Researcher: The target is a GIY-YIG domain-containing protein from the Terrabacteria group, possibly a single domain of it: MLQVEQIFSWSSWQPLNGCWRGSLIPNLPGLYRIRRVNRDDLDYIGQTGEGTMTLKKRLGMLRGVYGQDMPYRDPHTAAPALWALRHSSNCEFEVSVLPVQGTTSWRKGLEALAISLYRQKYSQSPTVNFGRMPVGYRMSTSNNSKLVQAGKRLRGGLISELEQSHLPGISPLAELQKDLQSNYWCGHQWSDWVPLTLAGLTSLAKNSLGLYRIRSCYQPELIYIGQGIIQARLTNHLGKVQNPKTEQGQVFANAGILECSWVINNSWVPHQRLELENDLIAAHLLFMETVPNAQFLG

The starting design is an 81-residue minibinder: DEELKAKRERLKDRIEYFLDFFKDFGDLKDQRERAKKIMKRFNKMDPDDKEKLEKLIDEFKEVLSEIMGKEADDYLDGKYQ

This is the structural model for those sequences.
């Protein structure tokens, strides 16, 4: 089990605005967290470091938070959301950072664990994680309406997505748990394990939404944890086993005999499924000290 | 052609943001120069030339991949977290 107190040695808090121009934010990979001044609860947790990205570079992508207009064109999805919080609540933000050495999978695993430990403590996610669009968020409605209708979501999304994003998040169903292959893992009622084959998937309704997990019969860890349209996602992963062209596909193909298990819930909205998926990945990292081998590779 | 127009606007927006934001990072000089060349070719291209647009998108993805690896697609799609 990871020693979370030793791993999460966050820096002191400093103003977010302009931090990317100063010397206090290191030009290194790592995690970052954002809160409002004089509050202990968080608005966002993130990571950076793929390629040559760094905390300094990534936090600079949030400069639009302090612009007069909502930065719905910025590539960092948290920028318009934090802008909306700032303007709706007239607040200022602080940032705290944690340099992290290692692979991108390791940093993404630690990000998931940081979010889930926060979720365990506060019974909710940081305010704008998981693509949340808070009150005050402005969908791209003017010069970009054709992009929205064409499904090209550079500068906004559908109004129905905004309305869904105002629905509450979902609290963790249980504590983070070590028994990752149990039918009750992390408070869910998981289906019995079946072979990851077309025949094994026949009982699963085509459009069912939820969570799923993939194991190898030869290993105690999970190979992958996911969410979405369960049958479509599992069929896609099965295709990677049969014709592995990517790093992720090679992991699936080399893992031996695969089985899958799922939780169906058509009532969860997208951010709720992402929250629950995050808790599962976090539990895996906490107790197995690694993410599933195919995680964050595709 | 609405899909083509949307792709052109996205590529232009992503290159402009890249050049503006990364102008202060000296270790990215080569990537900025390549992105500037892509922008010049984009500005001179026939707006209806789908094949050339896809080529410029792929070239810009190569530039982004050197900086952010597998996350380059997320940057282009506005999903970069």
């Amino acid at each position: 089990m990871l020693q979370v107190e030793q791993i999460f040695s966050w820096s002191s808090w400093q103003p977010l605005n302009g931090c990317w121009r100063g010397s206090l934010i290191p030009n290194l990979p790592g995690l970052y967290r954002i809160r409002r001044v004089n509050r202990d609860d968080l608005d966002y947790i993130g990571q950076t470091g793929e390629g040559t990205m760094t905390l300094k570079k990534r936090l600079g992508m949030l400069r639009g938070v302090y612009g007069q207009d909502m930065p719905y064109r910025d590539p960092h999805t948290a920028a318009p959301a934090l802008w909306a919080l700032r303007h709706s609540s007239n607040c200022e933000f602080e940032v705290s950072v944690l340099p992290v050495q290692g692979t991108t999978s390791w940093r993404k695993g630690l990000e998931a664990l940081a979010i889930s430990l926060y979720r365990q403590k506060y019974s909710q996610s940081p305010t704008v994680n998981f693509g949340r669009m808070p009150v005050g968020y402005r969908m791209s409605t003017s010069n970009n309406s054709k992009l929205v209708q064409a499904g090209k979501r550079l500068r906004g999304g559908l109004i129905s997505e905004l309305e869904q994003s105002h629905l509450p998040g979902i609290s963790p169903l249980a504590e983070l748990q070590k028994d990752l292959q149990s039918n009750y893992w992390c408070g869910h009622q998981w289906s019995d394990w079946v072979p990851l084959t077309l025949a094994g998937l026949t009982s699963l309704a085509k459009n069912s939404l939820g969570l799923y997990r993939i194991r190898s019969c030869y290993q105690p860890e999970l190979i992958y944890i996911g969410q979405g349209i369960i049958q479509a996602r599992l069929t896609n992963h099965l295709g990677k086993v049969q014709n592995p062209k990517t790093e992720q596909g090679q992991v699936f193909a080399n893992a031996g005999i695969l089985e899958c298990s799922w939780v169906i819930n058509n009532s969860w909205v997208p951010h709720q499924r992402l929250e629950l998926e995050n808790d599962l990945i976090a539990a895996h990292l906490l107790f197995m000290e690694t993410v599933p081998n195919a995680q964050f590779l595709g | 052609d609405e899909e083509l127009k949307a792709k052109r606007e996205r590529l232009k927006d992503r290159i402009e943001y890249f050049l503006d934001f990364f102008k202060d990072f000296g270790d990215l000089k080569d990537q900025r120069e390549r992105a500037k060349k892509i922008m010049k070719r984009f500005n001179k291209m026939d707006p209806d030339d789908k094949e050339k647009l896809e080529k410029l998108i792929d070239e810009f993805k190569e530039v982004l991949s050197e900086i952010m690896g597998k996350e380059a697609d997320d940057y282009l799609d506005g999903k970069y977290q």

Where do they meet?

Modeller: The structures and effects on binding are all computed, so take them as plausible guesses, not measurements. The site has a nonpolar patch, target Met53, Met61 and Pro75, bordered by basic Lys57, Arg58, Arg63 and Arg73. Binder helix 1 brings Tyr17, Phe21 and Phe22 to the patch, while its Asp13 and Asp20 pair with target Arg73 and Arg63. The following loop, helices 3 and 4 and the tail also make contact.

Researcher: With that as the reference, what do F22D, M68Q and L76G do?

Modeller: The predicted effect is strongly negative. Binder Phe22 and Met68 both rest against target Met53 in the reference, while binder Leu76 has no stable contact. The variant cannot be placed reliably. Polar groups may suit the patch poorly, and glycine may loosen helix 4.

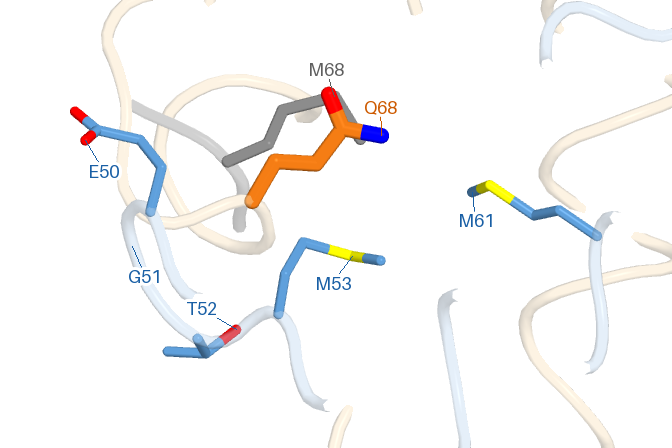
M68Q laid onto the earlier pose near target Met53 and Met61, with the old side chain gray, the new one orange and target residues blue. Throughout, dashed lines are the polar contacts of just the one model drawn; the text follows the consensus of the predictions, so the two can differ.

Researcher: What about A6E, R14K and E71G?

Modeller: That variant is predicted to bind far worse, again with no dependable placement. Binder Ala6 makes no lasting contact, but Arg14 hydrogen-bonds to the backbone of target Arg73, and binder Glu71 pairs with target Arg58 and Lys108. Glycine cannot form those salt bridges, which may be part of the cost.

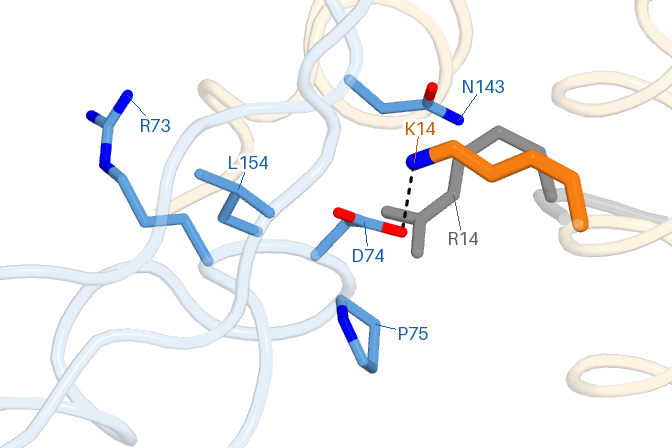
R14K beside target Arg73, Asp74 and Pro75.

Researcher: And D13I alone?

Modeller: It is predicted to diminish binding. The salt bridge to target Arg73 gives way to glancing contacts with target Asn143 and Val148. The binder shifts and other charge pairs rearrange. An acid seems better suited to this spot.

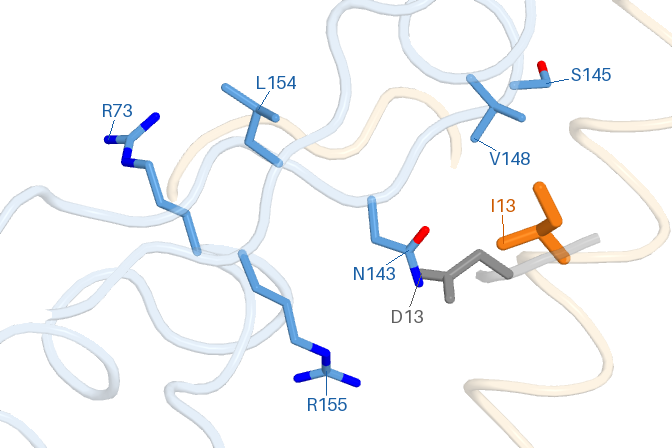
D13I near target Arg73, Asn143 and Val148.

Researcher: How does F22L fare?

Modeller: It is predicted to boost binding greatly and becomes the reference. Binder Phe22 touches target Met53, Lys57 and Met61, whereas Leu22 has no steady partner. Yet the binder resettles, bringing its Phe18 onto target Met61 and Pro75 and its Tyr17 against target Arg63. I infer that the smaller side chain lets its neighbours fit better.

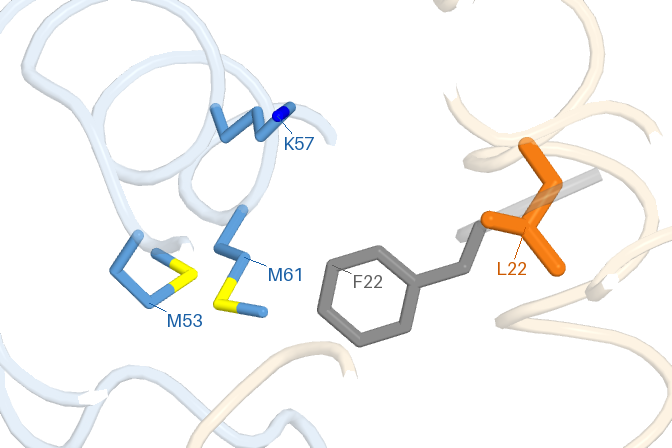
F22L with target Met53, Lys57 and Met61.

Researcher: What happens with Y17R, F25M and E66R?

Modeller: The variant is far inferior by the score, and its position is uncertain. In the reference, binder Tyr17 lies against target Arg63, Asp74 and Pro75, binder Phe25 against target Lys56 and Lys57, and the backbone of binder Glu66 bonds to target Thr52. Two more arginines may be unwelcome at so basic a site.

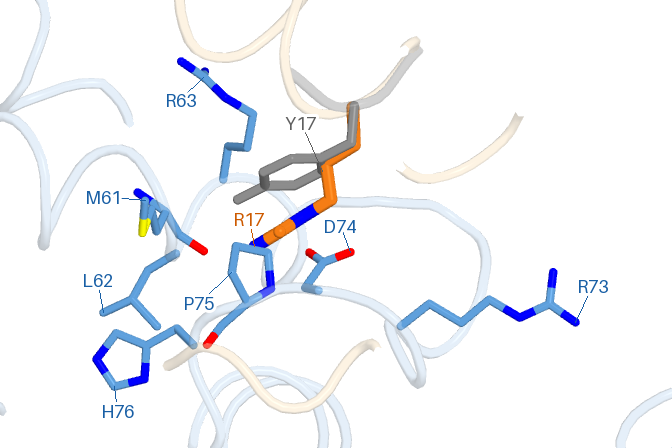
Y17R laid onto the earlier pose near target Met61, Arg63, Asp74 and Pro75.

Researcher: And A6I, R10Q and Y17F?

Modeller: The predicted effect is positive, so these swaps join F22L in the reference. Two previously unengaged helix 1 positions find partners: Ile6 meets target Val148, and Gln10 meets target Arg73. Binder Phe17 gives up tyrosine's hydrogen bond to the backbone of target Met61 but nestles against that residue. Added nonpolar contact and one less positive charge could both help, though no swap is isolated.

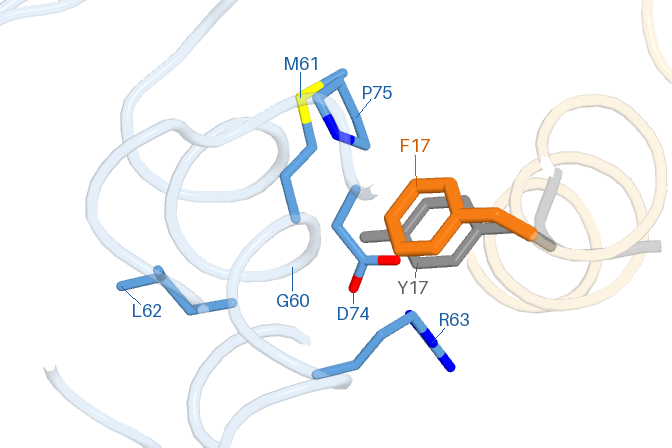
Y17F among target Met61, Arg63, Asp74 and Pro75.

Researcher: What do E3R, D24K and K79R give?

Modeller: Predicted binding is much worse. Binder Asp24 pairs with target Arg21 and Arg63, while Lys24 merely lies against Arg21. Binder position 3 loses target Ser145, and tail position 79 loses a faint contact with target Ser142. Reversing a charge beside two arginines is a likely contributor.

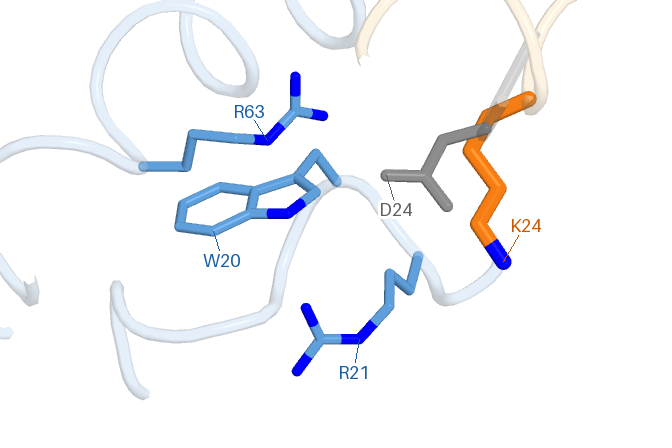
D24K beside target Trp20, Arg21 and Arg63.

Researcher: How about D24E?

Modeller: It is inferior by the score. Binder Glu24 keeps both salt bridges and trades packing against target Trp20 for a hydrogen bond, as the pose shifts. The contacts do not clearly explain the loss.

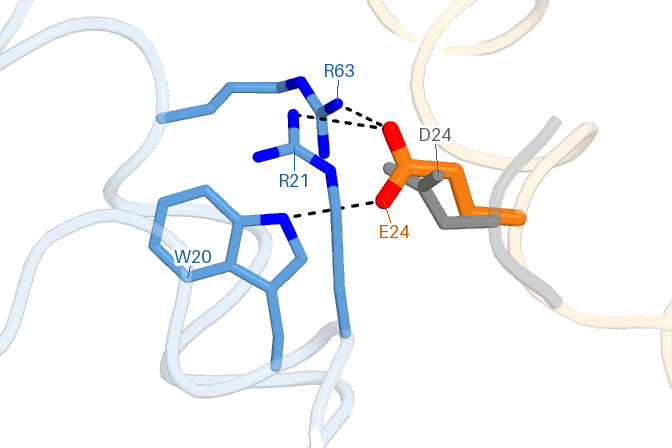
D24E beside target Trp20, Arg21 and Arg63.

Researcher: What does F21I do?

Modeller: It is predicted to diminish binding sharply. Binder Ile21 still touches target Gly60 and Met61, but exchanges target Lys57 for Arg63. A flat ring probably covers this stretch of target helix better than a short, branched side chain.

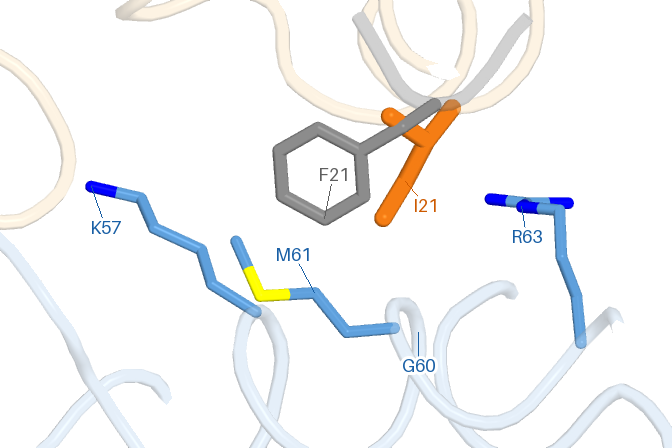
F21I against target Lys57, Gly60, Met61 and Arg63.

Researcher: And Q10R, Y75W and Q81R?

Modeller: Their predicted effect is negative. Binder Arg10 leaves target Arg73, perhaps through repulsion. In helix 4, Trp75 keeps the tyrosine's contacts, while binder Arg81 trades target Thr77 for a backbone hydrogen bond to target Arg155. The shifted pose also pulls binder Phe17 and Phe18 off target Met61, which may matter more.

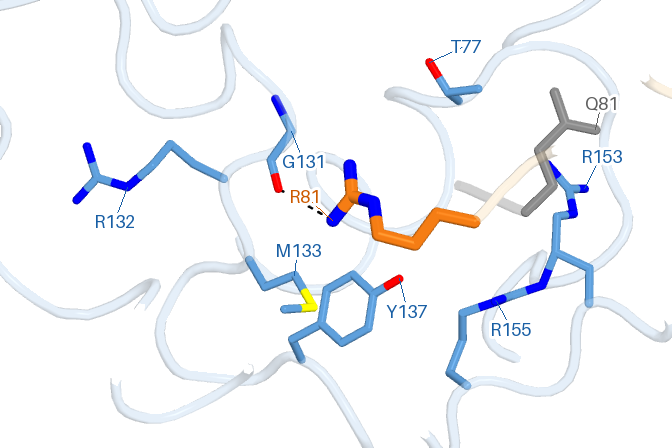
Q81R near target Thr77, Arg153 and Arg155.

Researcher: What comes of I6L, F25Y and L28N?

Modeller: This variant is predicted to bind worse. Binder Leu6 loses target Val148. In the loop after helix 1, Tyr25 adds a hydrogen bond to the backbone of target Lys56, and Asn28 replaces nonpolar contact with target Lys57 by another. Such bonds compete with water and may not repay the lost packing.

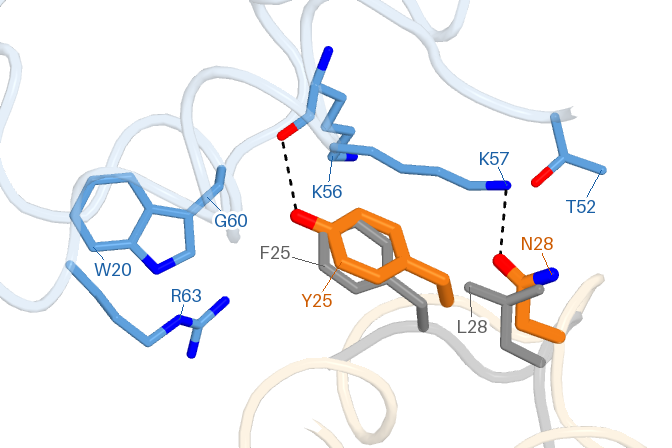
F25Y and L28N near target Lys56 and Lys57.

Researcher: How do F21Y, M68F and K79L compare?

Modeller: They are far inferior by the score. Binder Tyr21 adds a hydrogen bond to the backbone of target Lys57, and Leu79 only grazes target Ser145. In helix 3, Met68 touches target Met61 and Pro75, whereas Phe68 touches Met53 and Met61. Extra bulk may displace the binder, whose Asp13 loses target Arg73.

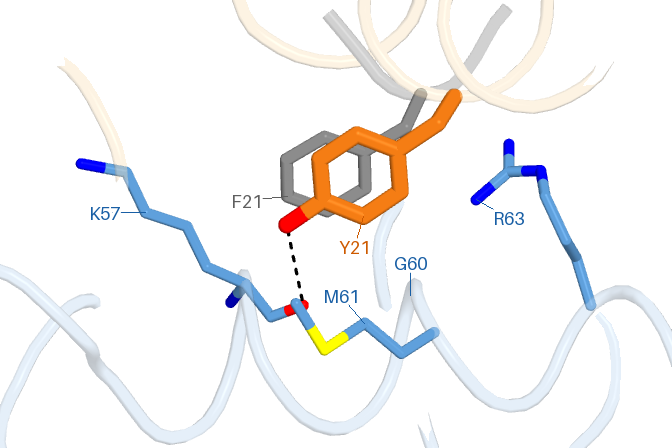
F21Y against target Lys57, Gly60, Met61 and Arg63.

Researcher: What about Y75E?

Modeller: The swap is predicted to diminish binding. Binder Tyr75 hydrogen-bonds to the backbone of target Arg73 and leans on target Asp74 and Pro75. Glu75 instead pairs with target Arg58 in a different pose. That salt bridge apparently cannot replace the ring's fit.

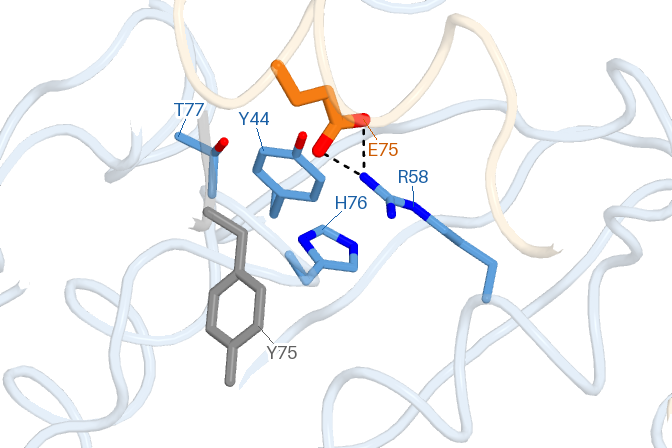
Y75E near target Arg58 and Thr77, with the old binder laid onto the new pose.

Researcher: And M68Y?

Modeller: The predicted effect is strongly negative. Binder Tyr68 still touches target Met61 and Pro75, but the pose moves, separating binder Asp13 from target Arg73 and binder Phe17 from target Asp74, despite new bonds elsewhere. Flexible methionine may fit where a rigid ring cannot, consistent with the Phe68 variant.

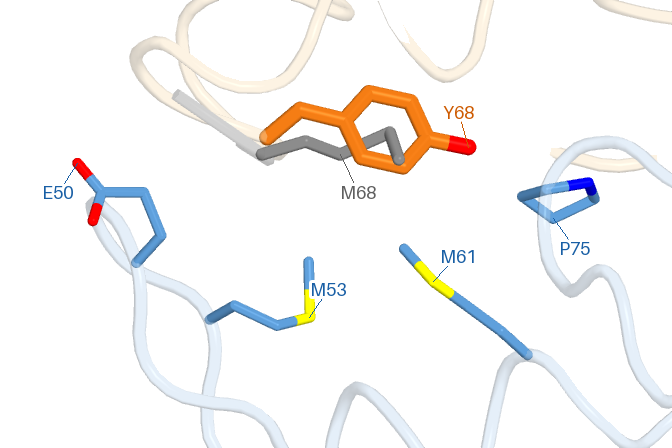
M68Y near target Met53, Met61 and Pro75.

Researcher: What do E3H, F17K and F18L do?

Modeller: Together they are predicted to bind far worse. Binder position 3 moves from target Ser145 to Gln149. Both binder rings on target Met61 and Pro75 are gone: Leu18 has no stable contact, and Lys17 sits near the like charge of target Arg155. Uncovering the patch is a plausible cause.

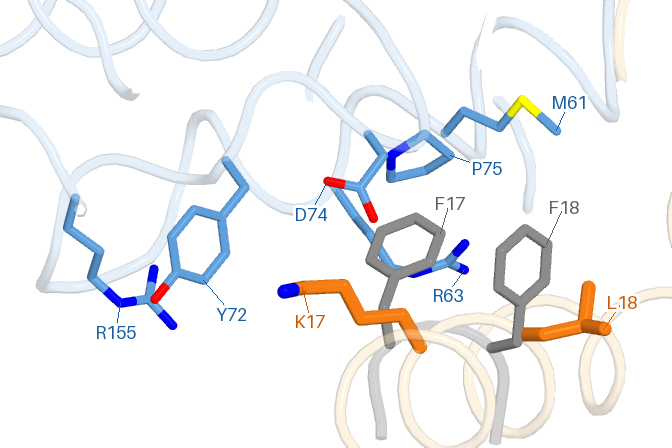
F17K and F18L with target Met61, Pro75 and Arg155.

Researcher: And F18G by itself?

Modeller: It is far inferior by the score. Binder Gly18 cannot reach target Met61 or Pro75, and binder Asp13 switches from target Arg73 to Arg153 as the pose shifts. The ring appears important, although glycine may also weaken helix 1.

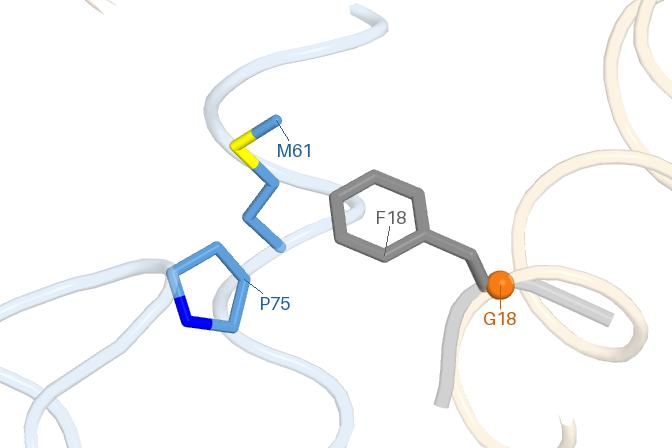
F18G beside target Met61 and Pro75.

Researcher: What about F17K, D24E and F25Q?

Modeller: They are predicted to diminish binding greatly. Binder Lys17 leaves the patch for target Tyr72, binder Glu24 keeps target Arg21 but loses Arg63, and binder Gln25 only brushes target Lys57. Any of these losses could contribute.

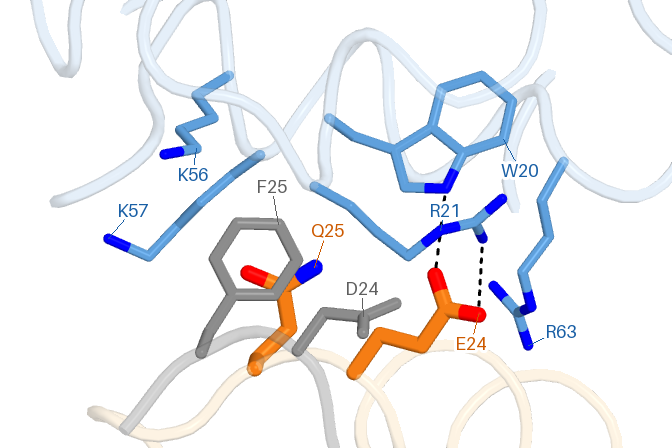
D24E and F25Q near target Arg21, Lys57 and Arg63.

Researcher: Which design comes out best overall?

Modeller: The one carrying A6I, R10Q, Y17F and F22L. It has a confidently modelled interface and is predicted to bind far better than the start: DEELKIKREQLKDRIEFFLDFLKDFGDLKDQRERAKKIMKRFNKMDPDDKEKLEKLIDEFKEVLSEIMGKEADDYLDGKYQ

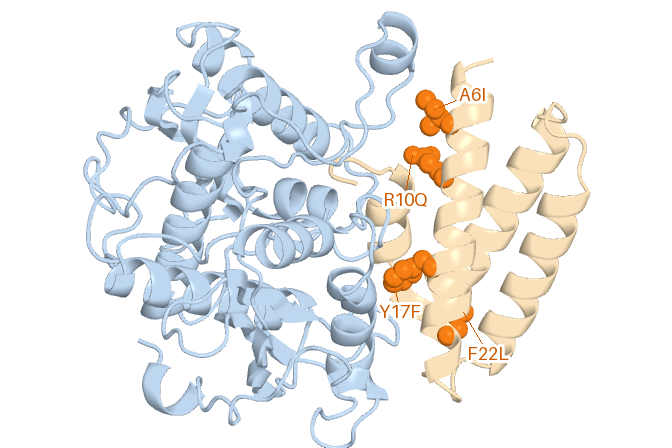
The final complex, with the target pale blue, the binder pale orange and the side chains changed by A6I, R10Q, Y17F and F22L as orange spheres.

Researcher: So what does this target want from a binder?

Modeller: The predictions favor a nonpolar centre over target Met61 and Pro75: phenylalanines at binder positions 17, 18 and 21, flexible Met68 and aromatic Tyr75. Leucine is preferred to phenylalanine at 22, apparently because it lets that group settle. Around the centre, they favor acids facing target arginines, notably binder Asp13 and Asp24, with aspartate ahead of glutamate at 24. Nonpolar Ile6, Phe25 and Leu28 and neutral Gln10 suit the binder's edges, though that evidence comes from combined swaps. The predictions argue against adding positive charge near the basic rim, putting a ring at 68, or replacing the central rings with small or charged side chains.